The binder, a nanobody, covers a largely helical surface of a Pseudomonas phage tail assembly chaperone-like domain-containing protein, along with nearby strands and loops. All structures and binding outcomes here are a model's in silico predictions, not measurements.

Target sequence: MNVFFCAETGGFYPGEPYGDAVGKECVELSLETYQTLMHEIEQGKEIKIVDGRPKAFNSVVRPDQLIAFERDWRDSNIRNTEWLVARHREEKDLELAPTLAVEQFSELLSYRQSLRDWPQTKSFPSAELRPIAPFWIAEQPQ

Starting nanobody: QVQLVESGGGLVQAGGSLRLSCAASGSIISKNTTGWYRQAPGKQRELVAAISGSGYILYADSVKGRFTLSRDNAKNTVYLQMNSLKPEDTAVYYCNVNSVGNYWGQGTQVTVSS

This is the structural model for those sequences.
Amino acid sequence: MNVFFCAETGGFYPGEPYGDAVGKECVELSLETYQTLMHEIEQGKEIKIVDGRPKAFNSVVRPDQLIAFERDWRDSNIRNTEWLVARHREEKDLELAPTLAVEQFSELLSYRQSLRDWPQTKSFPSAELRPIAPFWIAEQPQ
Amino acid sequence: QVQLVESGGGLVQAGGSLRLSCAASGSIISKNTTGWYRQAPGKQRELVAAISGSGYILYADSVKGRFTLSRDNAKNTVYLQMNSLKPEDTAVYYCNVNSVGNYWGQGTQVTVSS
Repeated sequence: MNVFFCAETGGFYPGEPYGDAVGKECVELSLETYQTLMHEIEQGKEIKIVDGRPKAFNSVVRPDQLIAFERDWRDSNIRNTEWLVARHREEKDLELAPTLAVEQFSELLSYRQSLRDWPQTKSFPSAELRPIAPFWIAEQPQ
Repeated sequence: QVQLVESGGGLVQAGGSLRLSCAASGSIISKNTTGWYRQAPGKQRELVAAISGSGYILYADSVKGRFTLSRDNAKNTVYLQMNSLKPEDTAVYYCNVNSVGNYWGQGTQVTVSS
């Protein structure tokens, strides 16, 4: 049985190219070569493409990745709610009836504070224990 | 408002590959946490892989080394290259974007035959 490798997709296709490999340049691998590569993946190596062919290399481990990811999530959620604070305060300055109720604005500020505090909590960086946004925030028209 | 369109699922022989795509209807992917979750029948939805706004990537332990997440900001699309697929990878795969809440795609079925 032949196994095809397509550099453009990065995939292995037993028998013949299929899916997003149809019509693309693929190279045929011997079954022995394919089985060796699959065994190396099971041993923790990663596949990279060298001269259009797959080769296994030792994996590079980044143990600080989880903490950086979770701080970035927190920053993104602070940024994504900034406009609600700005709208509310502009409405108040113009003496307009605010779009958010007093209770909603209080919830918004509390949520944003919990985001600022998130990296200092004992639950950080467990994504399952993140501060929970008030339900109504996602329904706000922008 | 924002719509996520998933593609690339299907039936594949164990040991084979699939590539999932998730295209967003707006420029929402480049600055937000985006990724893939999966749910097998009778199980809870679990994280498969996610990329942060700044480009940090996390993988579930069960897929490390076999799956690769990538992002194309110009096309507002994220990809999941799934290699060395196992029957245990059989599930509905969902695209997720976290931006003022969570946006989910409709899901795409991946079935891996032994």

Numbering is sequential along each chain. Replaced residues are always the binder's, and the residues they touch are the target's. Each mutant is built from and compared with the reference, the best design so far, which is initially the starting nanobody.

The first mutant has proline in place of Leu58, isoleucine in place of Ser99 and methionine in place of Gly101. Leu58, in CDR2, rests against Gln65, Leu66 and Phe69; in CDR3, Ser99 grazes Asn80 and Gly101 has no stable partner. The combination is predicted to diminish binding greatly, and no reliable pose emerges. Proline may distort the CDR2 strand, although its effect is not isolated.

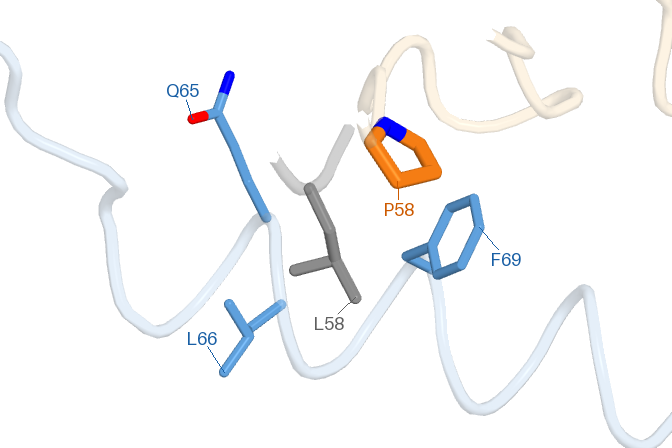
Proline in place of Leu58 by target Gln65, Leu66 and Phe69, with the old side chain gray, the new one orange and target residues blue. Throughout, dashed lines are the polar contacts of just the one model drawn; the text goes by what most predictions agree on, which may be fewer bonds.

The next mutant puts proline in place of Gly53, asparagine in place of Ser54 and methionine in place of Leu58. Gly53 and Ser54 hydrogen-bond to Asp72, while Leu58 lies against Gln65, Leu66 and Phe69. By the model, this mutant is more likely to bind, and it becomes the reference. Pro53 trades a backbone bond for packing against Asp72, Asn54 keeps the bonding and adds packing, and Met58 retains leucine's partners. A stiffer loop fitting more closely around Asp72 may explain the gain.

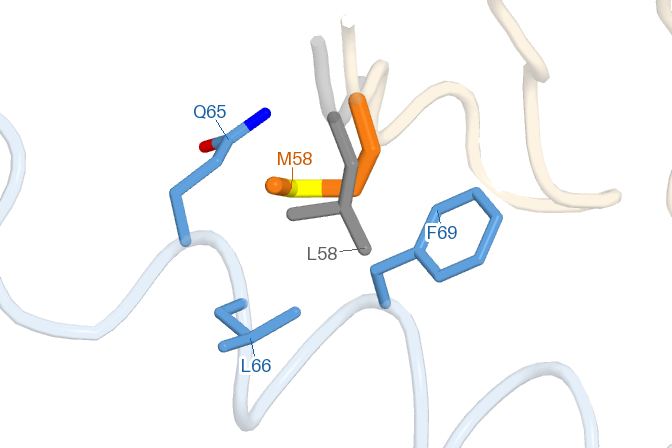
Methionine in place of Leu58, with target Gln65, Leu66 and Phe69.

Lysine in place of Asn54 comes with leucine in place of Met58 and valine in place of Ser99. The old residues respectively bond to Asp72, cover Gln65, Leu66 and Phe69, and brush Asn80. Predicted binding is about the same, so the reference stays. Lys54 keeps the backbone bond to Asp72 but not the side-chain bond, Leu58 loses Gln65, and binder Asn98 loses its bond to Trp73. New packing of Val99 against Asn80 may offset these losses.

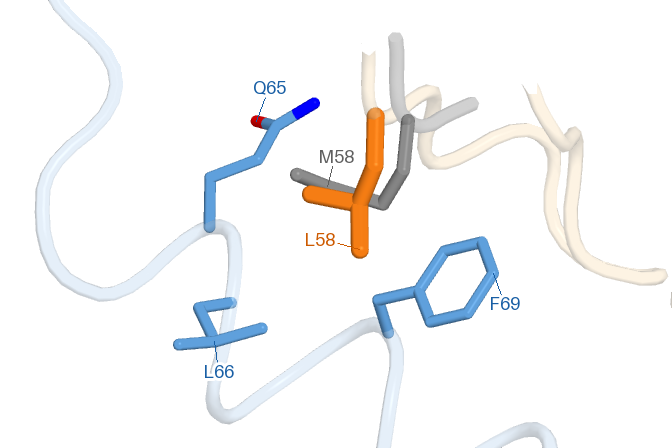
Leucine in place of Met58, with target Gln65, Leu66 and Phe69.

In CDR3, one mutant carries alanine in place of Ser99, which skims Asn80, and leucine in place of Val100, which sits against Asn80 and Ile137. The model sees essentially no change in binding, and neither replacement is kept. Ala99 only grazes Asn77 and Asn80, while Leu100 holds Ile137 and exchanges Asn80 for Trp83, apparently an even trade.

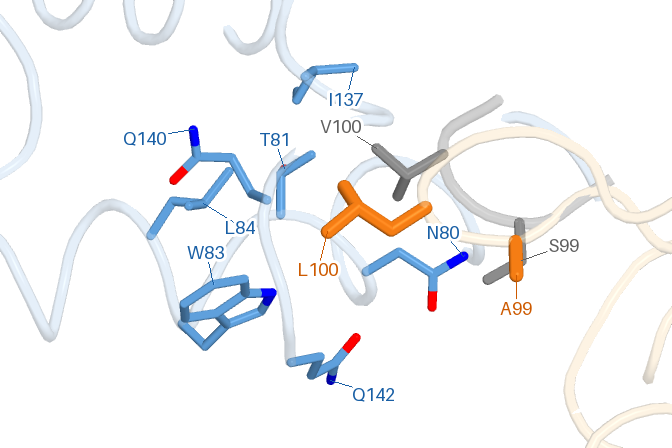
Leucine in place of Val100 and alanine in place of Ser99, near target Asn80, Trp83 and Ile137.

Another has valine in place of Asn54, proline in place of Gly55 and glycine in place of Ser99. Asn54 bonds to Asp72, whereas Gly55 and Ser99 only lightly touch Asp72 and Asn80, respectively. It is far less likely to bind, by the model, which cannot place it with confidence. Glycine allows backbone angles that proline forbids, so the CDR2 turn may be disrupted.

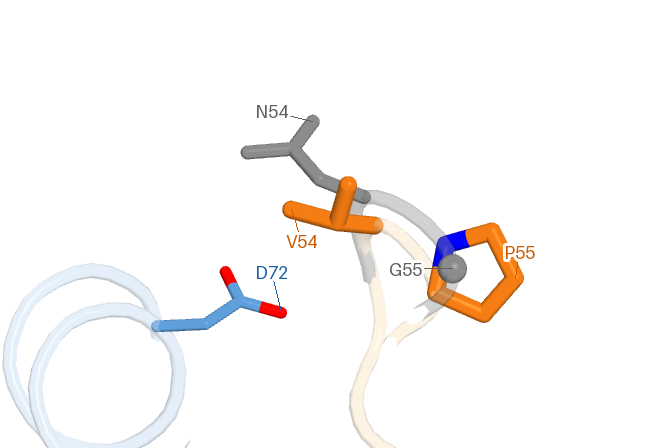
Valine in place of Asn54 and proline in place of Gly55, beside target Asp72.

Tyrosine in place of Ala50, aspartate in place of Pro53 and glutamate in place of Asn98 are tested together. Ala50 touches Phe69, Pro53 touches Asp72, and Asn98 hydrogen-bonds to Trp73 and Asn77. The set is predicted to diminish binding sharply and yields no dependable complex. Crowding at Phe69, repulsion from Asp72 and loss of the Asn98 bonds are all plausible causes.

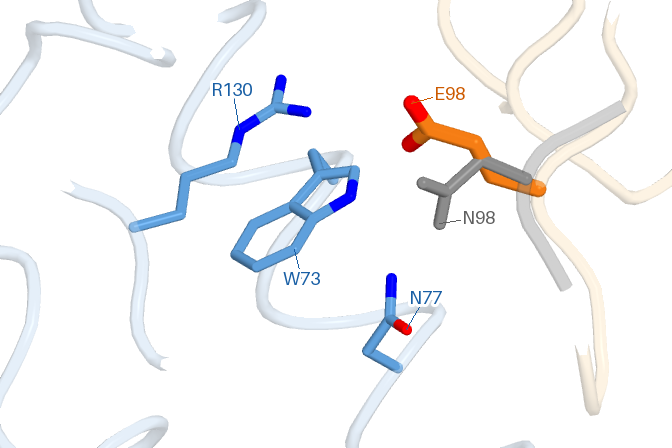
Glutamate in place of Asn98, laid onto the earlier design's pose, with target Trp73, Asn77 and Arg130.

A CDR2 mutant combines leucine in place of Ile51, arginine in place of Ser52 and leucine in place of Tyr56. Ile51 hardly reaches Phe69, Ser52 fits against Phe69 and bonds to Asp72, and Tyr56 covers Ala68 and Phe69. Binding becomes much less likely in the model, with no trustworthy pose. Arginine complements the charge of Asp72 but may be too large for serine's space, and leucine lacks tyrosine's broad ring.

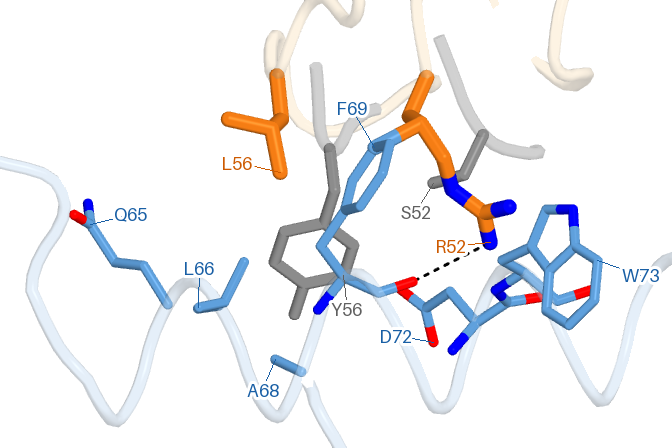
Arginine in place of Ser52 and leucine in place of Tyr56, near target Ala68, Phe69 and Asp72.

Aspartate in place of Asn32 is paired with arginine in place of Tyr56. Asn32, in CDR1, hydrogen-bonds to Asn80, and Tyr56 lies over Ala68 and Phe69. The pair is predicted to diminish binding substantially. Both new residues keep those contacts, and Arg56 adds a salt bridge to Asp72. However, binder Pro53 loses its packing on Asp72, Asn54 its backbone bond there, and Asn98 its bond to Trp73. The salt bridge seems not to compensate for this looser fit.

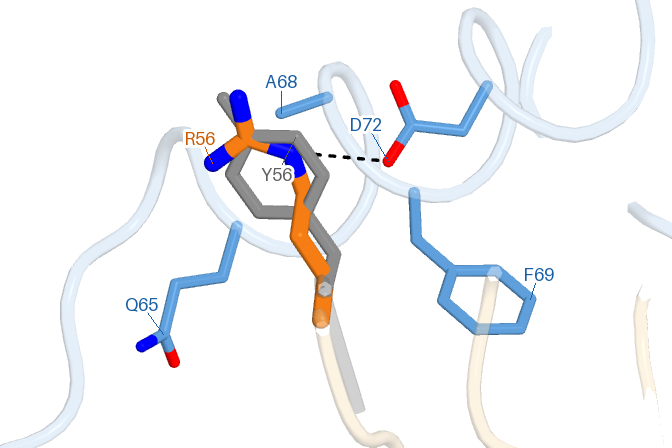
Arginine in place of Tyr56, with target Ala68, Phe69 and Asp72.

The following mutant has isoleucine in place of both Asn54 and Tyr56, and lysine in place of Asn98. The originals engage Asp72, the Ala68 and Phe69 patch, and Trp73 and Asn77, respectively. By the model it is far less likely to bind, and its placement is uncertain. Losing short polar side chains and an aromatic ring together probably removes too much support.

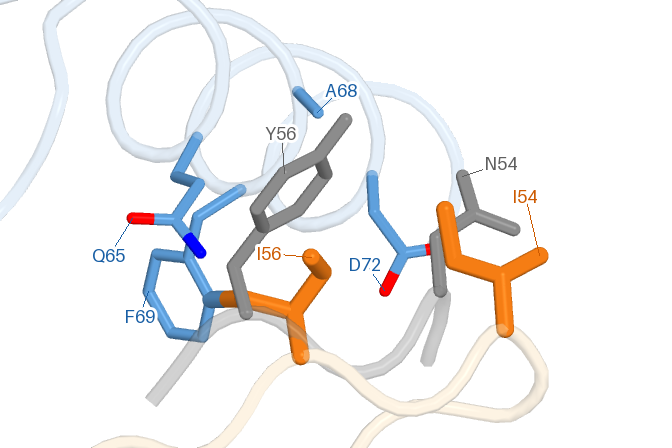
Isoleucine in place of Tyr56 and Asn54, near target Ala68, Phe69 and Asp72.

Serine in place of Ala50, which contacts Phe69, accompanies arginine in place of Asn54, which bonds to Asp72. The binding prediction hardly moves, and the reference stands. Ser50 still meets Phe69, while Arg54 keeps the backbone bond and packing at Asp72 and forms a salt bridge. That bridge may simply substitute for asparagine's side-chain bond.

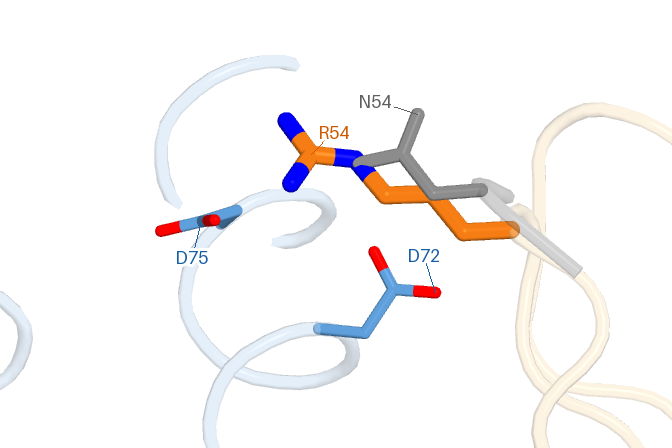
Arginine in place of Asn54, with target Asp72 and Asp75.

Threonine in place of Asn32 is combined with tyrosine in place of both Asn54 and Met58. The asparagines bond to Asn80 and Asp72, respectively, and Met58 spans Gln65, Leu66 and Phe69. These replacements are predicted to diminish binding severely, leaving no credible pose. The rings may crowd the target helix, or threonine may be too short to reach Asn80.

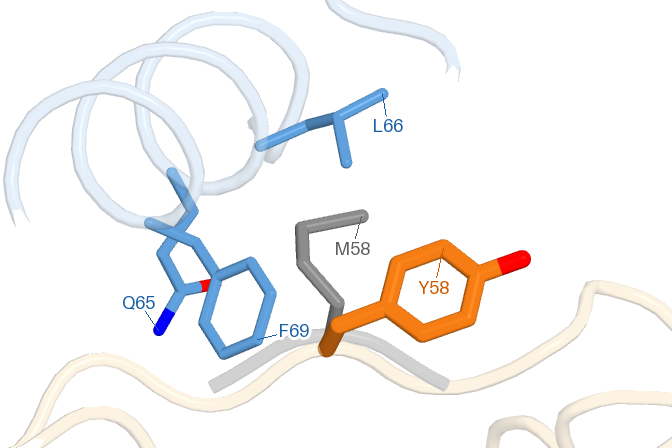
Tyrosine in place of Met58, with target Gln65, Leu66 and Phe69.

Next come valine in place of Ile51, threonine in place of Asn98 and leucine in place of Val100. Ile51 brushes Phe69, Asn98 bonds to Trp73 and Asn77, and Val100 meets Asn80 and Ile137. The model rates this mutant less likely to bind. Val51 remains peripheral and Leu100 extends its packing to Thr81 and Trp83, but Thr98 only skims Trp73, Asn77 and Asn80. Because Leu100 is tolerated in an earlier mutant, the lost hydrogen bonds are the likeliest cause.

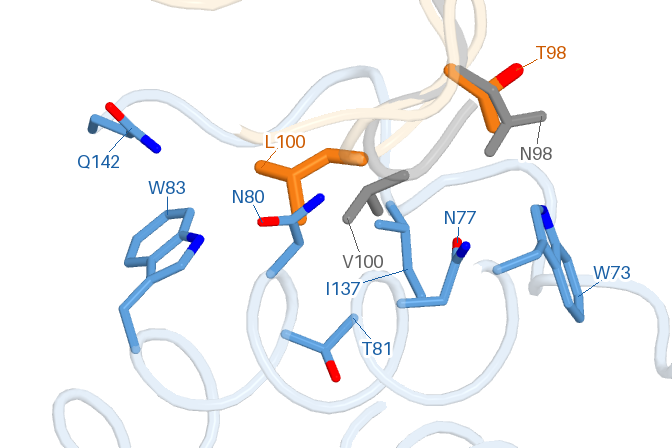
Leucine in place of Val100 and threonine in place of Asn98, near target Trp73, Asn77, Asn80, Trp83 and Ile137.

A further mutant has glycine in place of Ser52, alanine in place of Pro53 and tryptophan in place of Tyr56. Ser52 and Pro53 both meet Asp72, Ser52 also touches Phe69, and Tyr56 rests on Ala68 and Phe69. Predicted binding falls steeply, and the model settles on no reliable arrangement. The loop loses a hydrogen-bonding hydroxyl and probably some rigidity, which a larger ring apparently cannot make up for.

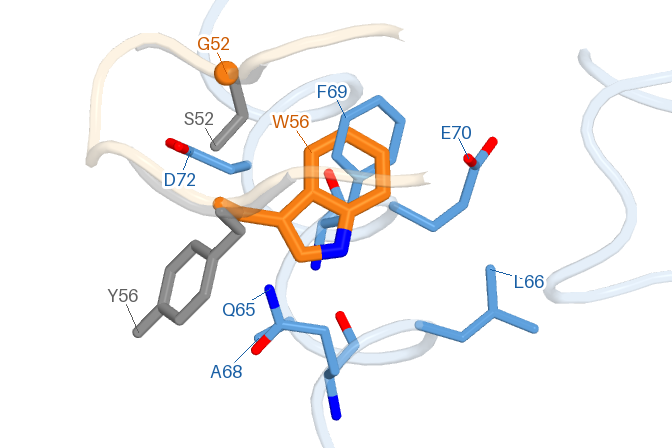
Tryptophan in place of Tyr56 and glycine in place of Ser52, laid onto the earlier design's pose, near target Ala68, Phe69 and Asp72.

Lysine in place of Asn54 is now joined by isoleucine in place of Ser99 and phenylalanine in place of Gly101. Asn54 bonds to Asp72, Ser99 grazes Asn80, and Gly101 has no consistent contact. The combination is predicted to boost binding and becomes the reference. Lys54 retains the backbone bond and packing at Asp72, Ile99 presses against Asn80, and Phe101 reaches Ala133, Phe135, Ile137 and Ala138. Binder Val100 gives up Ile137 but gains a backbone bond to Asn77. Covering this hydrophobic patch with a ring is probably the main benefit, though no mutant tests it alone.

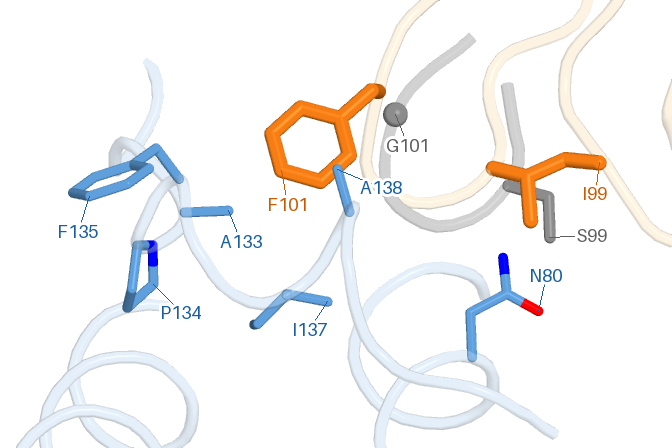
Phenylalanine in place of Gly101 and isoleucine in place of Ser99, with target Asn80, Ala133, Phe135, Ile137 and Ala138.

On this background, a mutant carries valine in place of Thr33, which touches Phe69 from CDR1, and lysine in place of Met58, which covers Gln65, Leu66 and Phe69. It is more likely to bind, by the model, and takes over as the reference. Val33 meets both Phe69 and Trp73, aromatic neighbors that should suit a nonpolar side chain. Lys58 keeps only Phe69 and lies near the like-charged Arg130, so its contacts do not explain the gain. The pose also shifts: the binder framework now touches Tyr18 through Arg19 and Tyr79 rather than Val12, touches Gly11 through Thr68 rather than Ser17, and loses a bond to Tyr34.

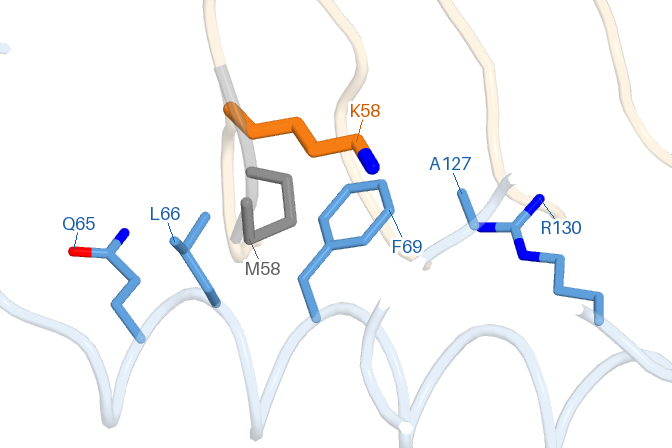
Lysine in place of Met58, with target Gln65, Leu66, Phe69 and Arg130.

Arginine in place of Lys31, aspartate in place of Asn32 and aspartate in place of Ala50 are introduced together. The Lys31 backbone bonds to Arg79, Asn32 bonds to Asn80, and Ala50 abuts Phe69. The mutant is predicted to diminish binding greatly. None of the new residues holds a stable contact, and binder Asn98 and Val100 lose their bonds to the helix bearing Trp73 and Asn77. Burying a charge against Phe69 may be costly, although Asp32 also appears in an earlier unfavorable mutant.

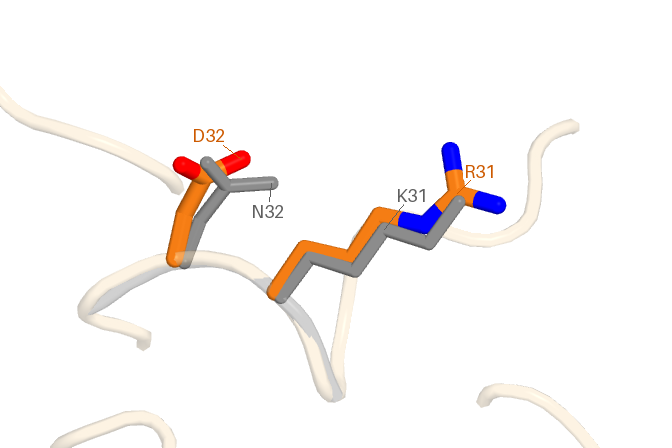
Arginine in place of Lys31 and aspartate in place of Asn32, with the old binder laid onto the new pose and no target residue close enough to draw.

Another mutant has phenylalanine in place of Ser52, tyrosine in place of Ile99 and tryptophan in place of Val100. Ser52 meets Phe69 and Asp72, both CDR3 residues lie against Asn80, and the Val100 backbone bonds to Asn77. The model finds it far less likely to bind and offers no convincing pose. Large rings probably overfill these already occupied sites.

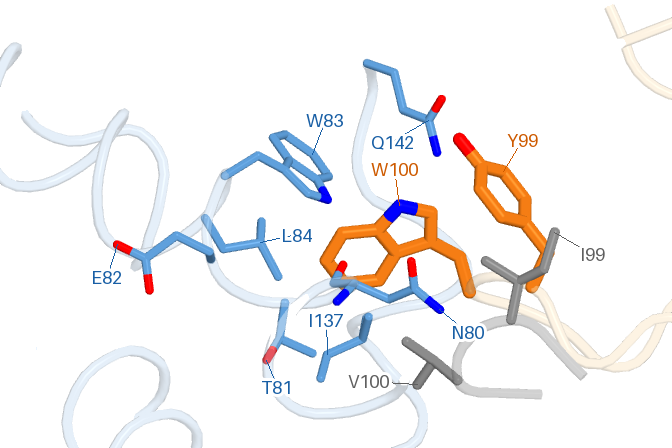
Tryptophan in place of Val100 and tyrosine in place of Ile99, laid onto the earlier design's pose, near target Asn80, Trp83 and Ile137.

The best design carries Val33, Pro53, Lys54, Lys58, Ile99 and Phe101. By the model it is far more likely to bind than the starting nanobody, and its interface is predicted with confidence.

Final sequence: QVQLVESGGGLVQAGGSLRLSCAASGSIISKNVTGWYRQAPGKQRELVAAISPKGYIKYADSVKGRFTLSRDNAKNTVYLQMNSLKPEDTAVYYCNVNIVFNYWGQGTQVTVSS

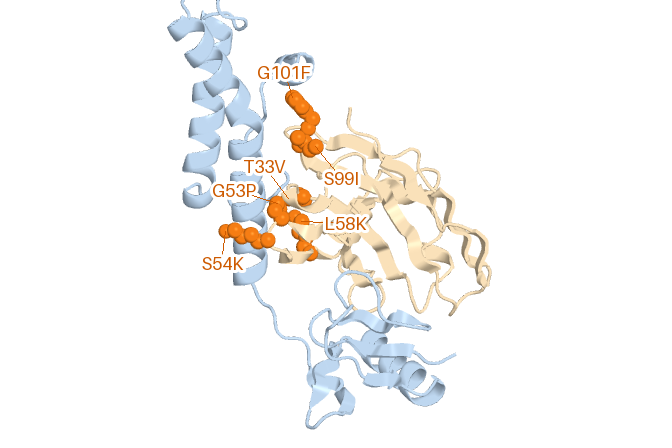
The whole final complex, with the target pale blue, the binder pale orange and side chains that differ from the start as orange spheres.

The predictions favor a close fit along the target helix from Ala68 to Asn80. Target Phe69 is enclosed by binder Val33, a small residue at 50, Ser52, the Tyr56 ring and a flexible, unbranched side chain at 58. Target Asp72 is best met by Ser52, Pro53 and the backbone at 54, where asparagine, lysine and arginine are all accommodated. Binder Asn32 and Asn98 supply hydrogen bonds to Asn80, Trp73 and Asn77, aliphatic residues at 99 and 100 cover Asn80, and an aromatic ring at 101 suits the patch around Phe135 and Ile137. The framework adds contacts around target Tyr18 and a salt bridge from binder Lys86 to Glu42.

The predictions disfavor mutants that remove Ser52, Tyr56 or Asn98, put proline at 55 or 58, add acidic residues at 32, 50 or 53, or put large rings at 50, 52, 54, 58, 99 or 100. Because replacements are always tested in groups, these cautions apply more firmly to the combinations than to any single residue.